A protein surface that mixes nonpolar and charged side chains sets a binder two tasks at once: it must cover the oily groups closely, and it must leave the charges either in water or beside a suitable partner. The site considered here is such a surface, formed by helices and adjoining loops of a chloroplastic-like pentatricopeptide repeat-containing protein from Salvia divinorum. The binder is a nanobody. All structures of the complex are predictions, and every effect on binding is inferred from them by computation, not measured.

Target sequence: MANKGCLPDVVTYTVLIAALCEEGRMGEAKDMMTQMANKGCLPNSVTYNVFVQGLLKRNKTDDAILLLKEMDARGGCTLNATTILMLSEPLRREGKDSVIFDVVIKLLPKKV

Starting nanobody: EVQLAESGGGLVEPGGSLRLSCAASGRISSVYIEGWGRQAPGKQRELVATIIQGEEPAYVDSVKGRFTISRDNAKNTVYLQMNSLKPEDTAVYYCNALGRLSSGRYYNSWGQGTQVTVSS

Predicted structure:
């Protein structure tokens, strides 16, 4: 679904979310993501990947898993290779929980 | 059980190149994510390259532009081409694969490692 006509646009929101993550302001980044969605500016793959990466850099693994579940529920978004690289250590540590694997597998880019 | 067998390590001069290979065997149904990690003396193992089905590879900053991960689907083999090697690349290199067994269970496997030594 296209984010036509939203102001600020999805790129602007994504840059702001990235900046808040860099400053460690994860609650404000989540509020920003909620705000953009409420204004009809839907988060896209880039938005989710940026935020998941930000959470993982701050060792907020549980929050990252919740965001991955939200990403899956919204649909139409996929993980990029950088996010997968960052998830490899949490996935290895969590080794017992197939729910994490199921969510990640659903979010991989499709072949063709 | 999935077994990963690395090969191609060795001793090389700075600026040299090596190509690592990782062959997978076992009762594998699907391979979703593959990668290479390394463990330098006195340090924790770090994943340095990954590749996912239908996506571009990703690398940590310290190896970008020098290392290339690729796969040969016919041989079920993953490669790490390492160019412009530096002494700080000295480590045991391990391949990693995440996938699904024929039983339906997920697996996350590491190989036994291959030594890469870059001596000045």

Residues are numbered sequentially along each chain, not by an antibody scheme. In the starting model, the nanobody's CDR2 and nearby framework cover the target's A81, I84, L85 and P109, while CDR1 and CDR3 reach its F101, I105 and L108. The target's R92, D102 and K111 supply charges. Each variant is built on the current lead and compared with it, beginning with the starting design.

The first variant is Y32W/E55D/Y106S, with one change in each CDR. Y32 lies against the target's I105 and L108, E55 against its P109, and Y106 covers its F101 and I105 while hydrogen bonding to its D102. The variant comes out behind in the prediction. W32 keeps both partners, but D55 has no steady contact and S106 only grazes F101. The binder's N108 gains the target's F101, and its W110 loses the target's R92. Lost packing may be responsible, though no single change can be blamed.

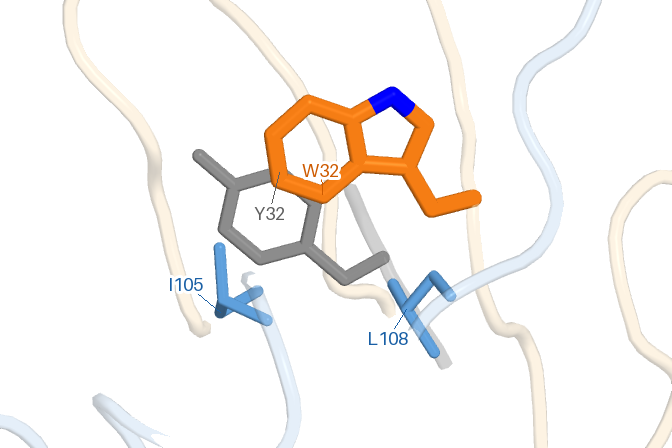
Y32W beside the target's I105 and L108, with the old side chain in gray, the new one in orange and target residues in blue. Each close-up shows one of several predicted models, with close polar atoms joined by dashes; some don't hold up in repeat predictions, and the text doesn't count them.

Q53G removes a CDR2 side chain that rests on the target's K111. Predicted binding is weaker. Glycine hardly reaches the lysine, and a new contact between the binder's L98 and the target's I105 does not compensate. The glutamine probably supplies useful packing, and glycine may also loosen the loop.

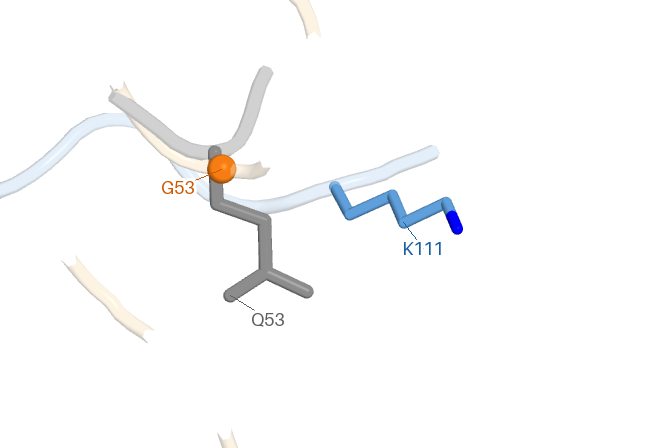
Q53G and the target's K111.

Y106I replaces the CDR3 tyrosine that covers the target's F101 and I105 and bonds to its D102. Predicted binding is essentially unchanged, so the starting design remains the current lead. Isoleucine touches all three residues without the hydrogen bond, and the binder's N108 picks up F101. Neither the ring nor its hydroxyl seems essential.

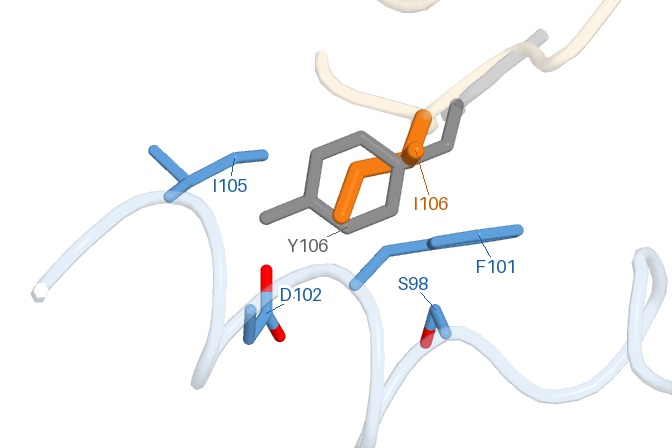
Y106I with the target's F101, D102 and I105.

S30E/I52L/Y106A shortens the same tyrosine further and alters two other positions: S30 in CDR1, which has no steady contact, and I52 in CDR2, which lies on the target's I84 and P109. The variant comes out level in the prediction and is not adopted. E30 finds no partner, L52 adds the target's A81 to the isoleucine's contacts, and A106 retains only F101. The changes may each be neutral, or they may offset one another.

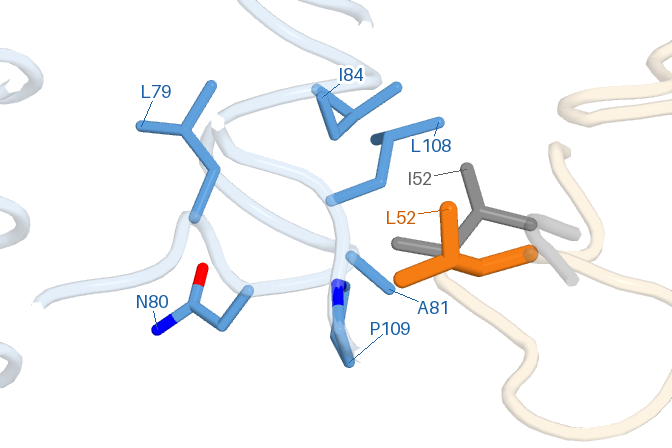
I52L among the target's A81, I84, L108 and P109.

In I52Y/E56A/Y106N, positions 52 and 106 change along with E56, a CDR2 residue that brushes the target's A81. Together they are predicted to diminish binding. The nanobody shifts, and Y52 leaves the target's I84, touching A81 and P109 and hydrogen bonding to the proline's backbone. A56 has no steady contact, and N106 keeps just F101. The new bond may be poor payment for the lost nonpolar packing.

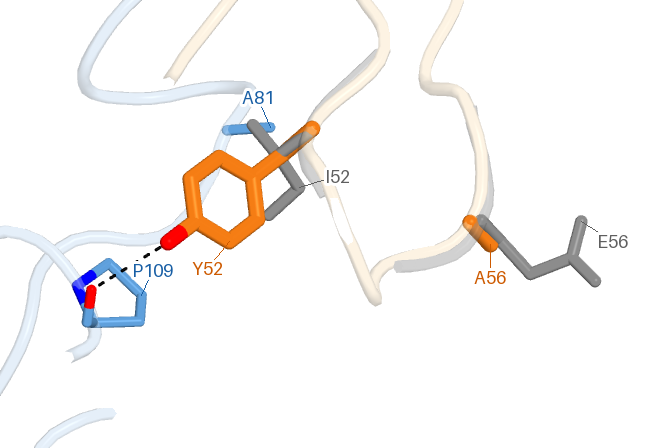
I52Y and E56A near the target's A81 and P109, with the old binder laid onto the new pose.

E55T/A58I/Y106H alters the glutamate on the target's P109, the tyrosine on its F101, and A58, a CDR2 alanine that sits against its A81 and L85. Predicted binding is far weaker. No reliable pose emerges, so the new contacts cannot be read. Crowding by the branched isoleucine is one possibility, but this variant cannot separate the three changes.

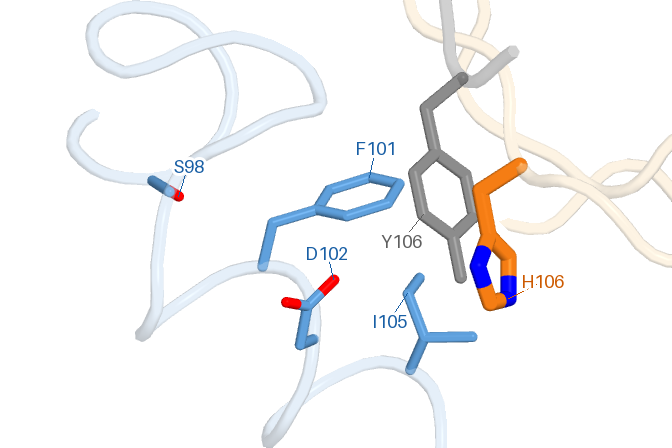
Y106H with the target's F101, D102 and I105.

N108F puts an aromatic ring in place of a CDR3 asparagine that lightly touches the target's L91, R92 and F101. The change is predicted to diminish binding, and the nanobody's placement becomes uncertain. Although two of those neighbors are nonpolar, the ring may be too bulky here, and it cannot hydrogen bond to the arginine.

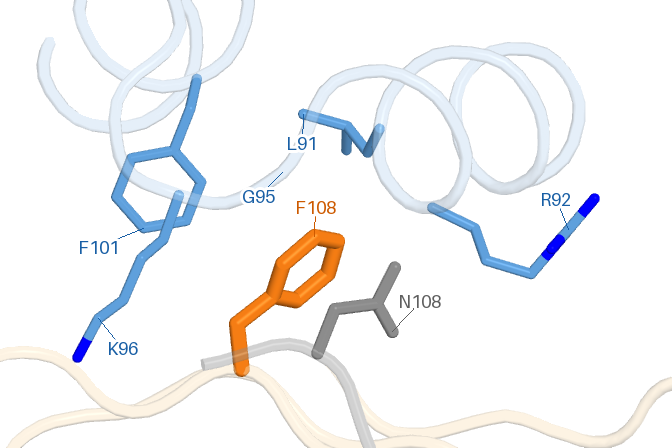
N108F near the target's L91, R92 and F101.

Y32W is next tested alone, enlarging the CDR1 ring that lies on the target's I105 and L108. It comes out behind in the prediction. This time tryptophan holds L108 but loses I105. Since it is also unfavorable in the combination where it keeps both, the larger ring probably fits less well than a list of neighbors can show.

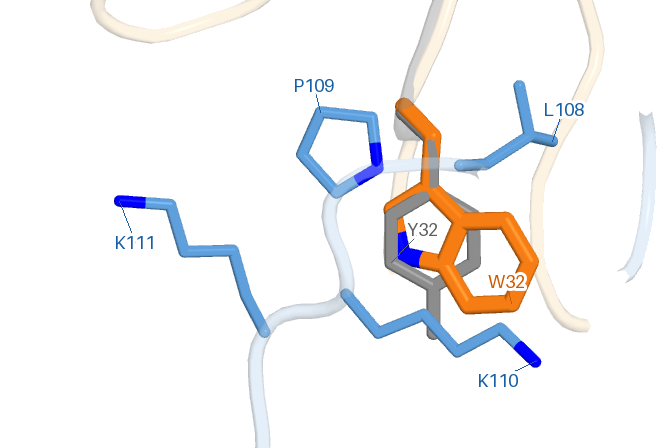
Y32W by the target's L108, P109, K110 and K111, with the old binder laid onto the new pose.

E55Y exchanges the glutamate beside the target's P109 for tyrosine, a common packing partner for proline. Predicted binding is weaker. Y55 does meet P109, but contacts vanish elsewhere: the binder's Y32, I33 and Y106 lose the target's L108, I84 and I105, respectively. Accommodating the ring seems to disturb the packing of the other loops.

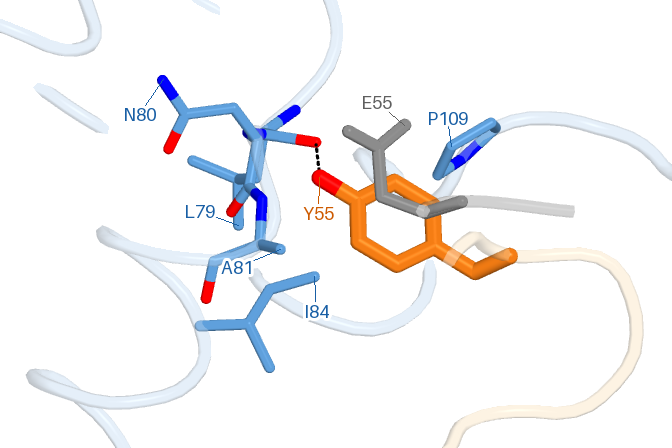
E55Y with the target's A81, I84 and P109.

S30E/P57A/Y106A combines changes at S30, which has no steady partner, at the CDR2 residue P57, which skims the target's A81, and at Y106, over its F101, D102 and I105. This variant comes out ahead in the prediction and becomes the current lead, with all three changes carried forward. E30 still has no steady partner, A57 still skims A81, and A106 touches the target's K96 and F101. These contacts do not explain the gain. The earlier S30E/I52L/Y106A was neutral, which suggests that removing the proline helps CDR2 settle, that I52L masked a benefit, or both.

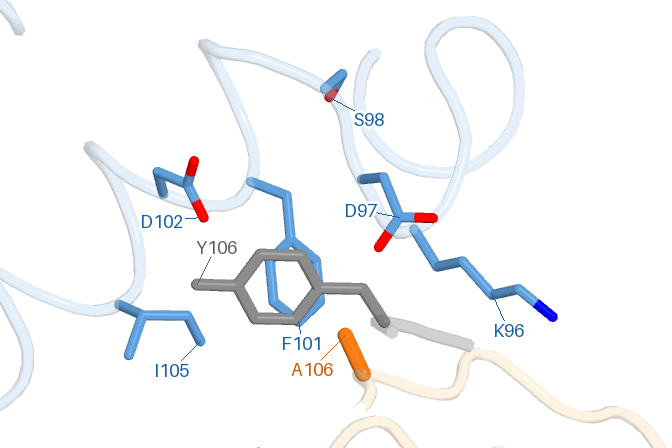
Y106A with the target's K96, F101, D102 and I105.

I52L/A58L/Y107D is built on this new lead, where I52 touches the target's A81 and I84, A58 its A81 and L85, and Y107 in CDR3 only grazes its K96 and F101. The variant falls far behind in the prediction and yields no trustworthy pose. I52L was tolerated in an earlier combination, so suspicion falls more on the bulk at 58 or the new charge at 107.

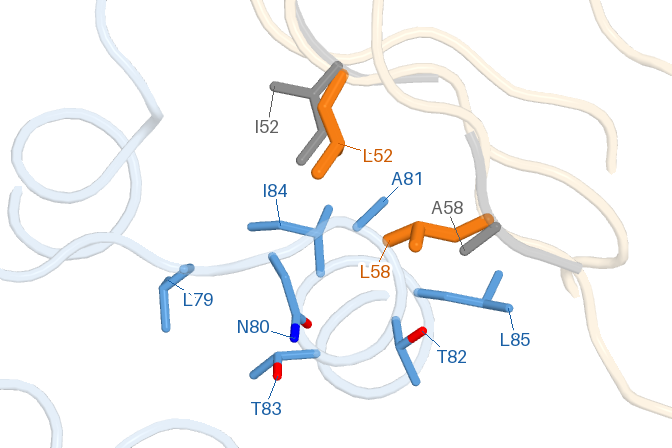
I52L and A58L near the target's A81, I84 and L85, with the variant laid onto the earlier design's pose.

E56K/A58F/Y59T changes three CDR2 residues. In the current lead, E56 lies on the target's N80 and A81 and hydrogen bonds to the backbone of A81, A58 meets its A81 and L85, and Y59 brushes L85. The combination is predicted to diminish binding greatly. The pose moves: K56 lacks the backbone bond, F58 touches only L85, and T59 has no steady contact. The binder's Y32, I33 and L47 each lose a nonpolar partner, and new contacts, including a hydrogen bond from its T50 to the target's R92, do not make up for it. Both the charge reversal and the added ring could displace CDR2.

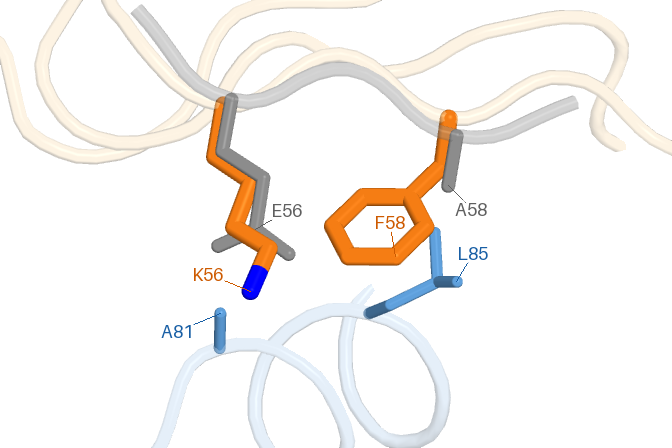
E56K and A58F by the target's A81 and L85, with the old binder laid onto the new pose.

A58M changes only the alanine against the target's A81 and L85. Predicted binding is much weaker. Methionine keeps A81 but not L85, and as the nanobody shifts, its L47, T50 and I52 lose the target's S88, L85 and A81, respectively. Even a flexible side chain appears to wedge the surfaces apart. Lack of room would also account for the large losses in the combinations carrying isoleucine, leucine or phenylalanine here.

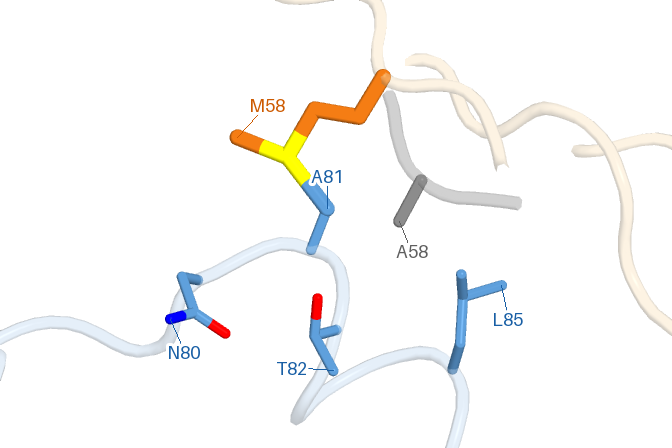
A58M with the target's N80, A81, T82 and L85.

R100K keeps the positive charge of a CDR3 arginine that forms a salt bridge with the target's D102. The prediction shows no appreciable difference, and the current lead keeps its arginine. Lysine makes no steady contact, so the bridge apparently contributes little, as is often true of ion pairs open to water.

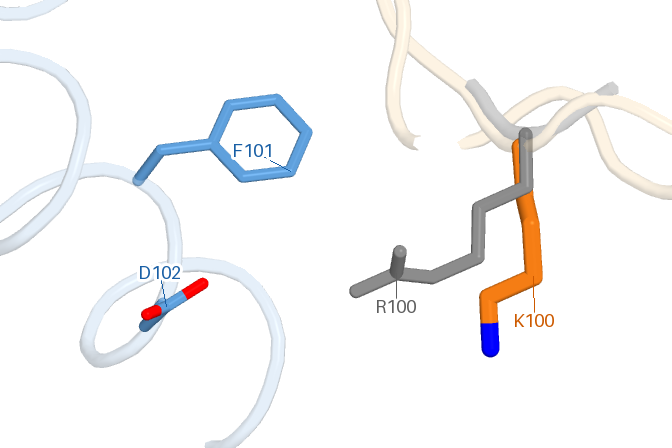
R100K with the target's F101 and D102.

N108D gives a negative charge to the asparagine that now lightly touches the target's L91, R92 and K96. The change is predicted to boost binding and joins the current lead. D108 settles against the target's F101, and the binder's N96 gains a hydrogen bond to the target's R92, although its L47 loses the target's S88. Aspartate is nearly the same size as asparagine, so attraction to the nearby arginine and lysine is a likely cause, even without a salt bridge from D108 in this model.

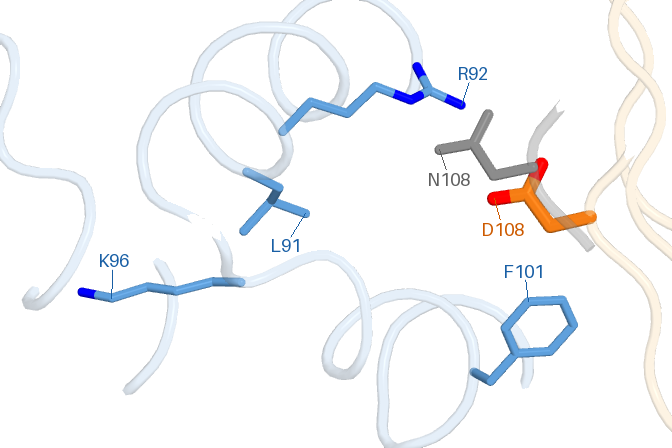
N108D among the target's L91, R92, K96 and F101.

G54N adds a side chain to a CDR2 glycine that has no steady contact with the target. Predicted binding is stronger, and the change is kept. N54 rests on the target's P109, and the binder's I52 also regains that proline. Asparagine tolerates many of the backbone angles that glycine adopts in turns, so it may add contact without straining the loop.

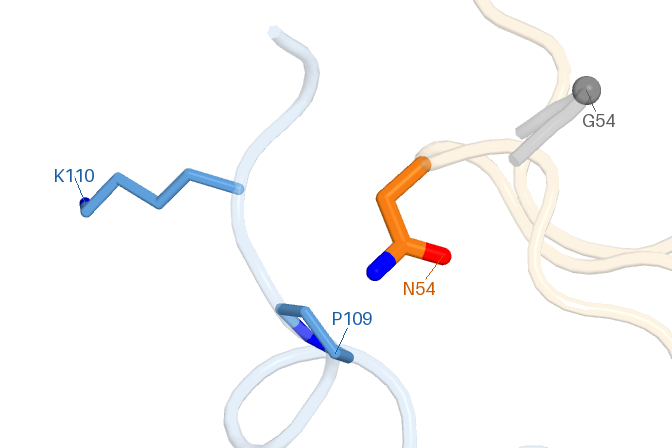
G54N by the target's P109 and K110, with the old binder laid onto the new pose.

D108Q substitutes a longer, neutral side chain for the aspartate, which in the current lead touches the target's F101 and forms a salt bridge with its R92. The variant comes out behind in the prediction. Q108 lies against R92 without the bridge and leaves F101. The binder's N96 loses its bond to R92, and its I33 and I52 lose the target's I105 and L108, respectively. Considered with asparagine and phenylalanine, this suggests that the position suits a short, negative side chain.

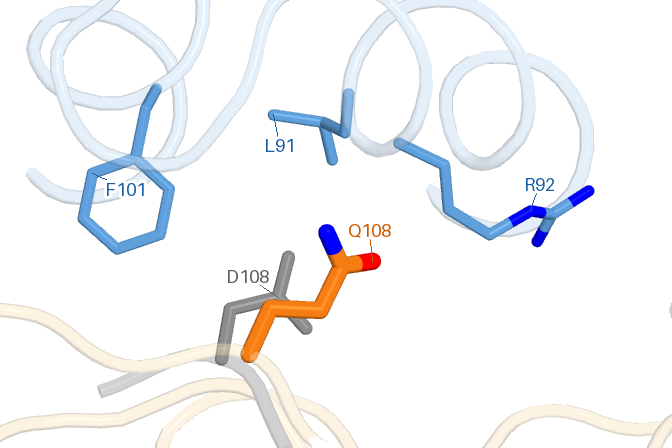
D108Q with the target's L91, R92 and F101.

The best design overall carries S30E/G54N/P57A/Y106A/N108D. It comes out far ahead of the starting nanobody in the prediction, and its interface is modelled with confidence.

Final nanobody: EVQLAESGGGLVEPGGSLRLSCAASGRISEVYIEGWGRQAPGKQRELVATIIQNEEAAYVDSVKGRFTISRDNAKNTVYLQMNSLKPEDTAVYYCNALGRLSSGRAYDSWGQGTQVTVSS

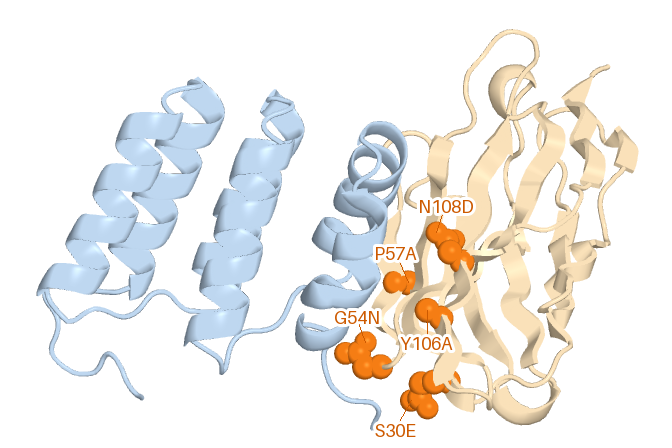
The final complex, with the target in pale blue, the binder in pale orange and the side chains that differ from the start as orange spheres.

Against this target, the predictions favor close nonpolar packing from side chains of the right size. The binder's L47, T50, I52 and A58 cover the helical patch formed by the target's A81, I84 and L85, and position 58 needs to stay small. Its Y32, I33 and L98 cover the target's F101, I105 and L108, with tyrosine preferred to tryptophan at 32. Position 106 is more forgiving and can do without a ring.

Around that packing, the predictions favor well-placed polar groups: a short acid at 108 and N96 facing the target's R92, and Q53 and N54 along the target's loop from P109 to K111. The binder's E56 bonds to the backbone of the target's A81, and its E30 pairs with the target's K111 in the final model, though neither position is tested alone. Bonds to the target's D102 appear dispensable. The things to avoid are bulk at binder position 58, tyrosine at 55, glycine at 53, and phenylalanine or glutamine at 108.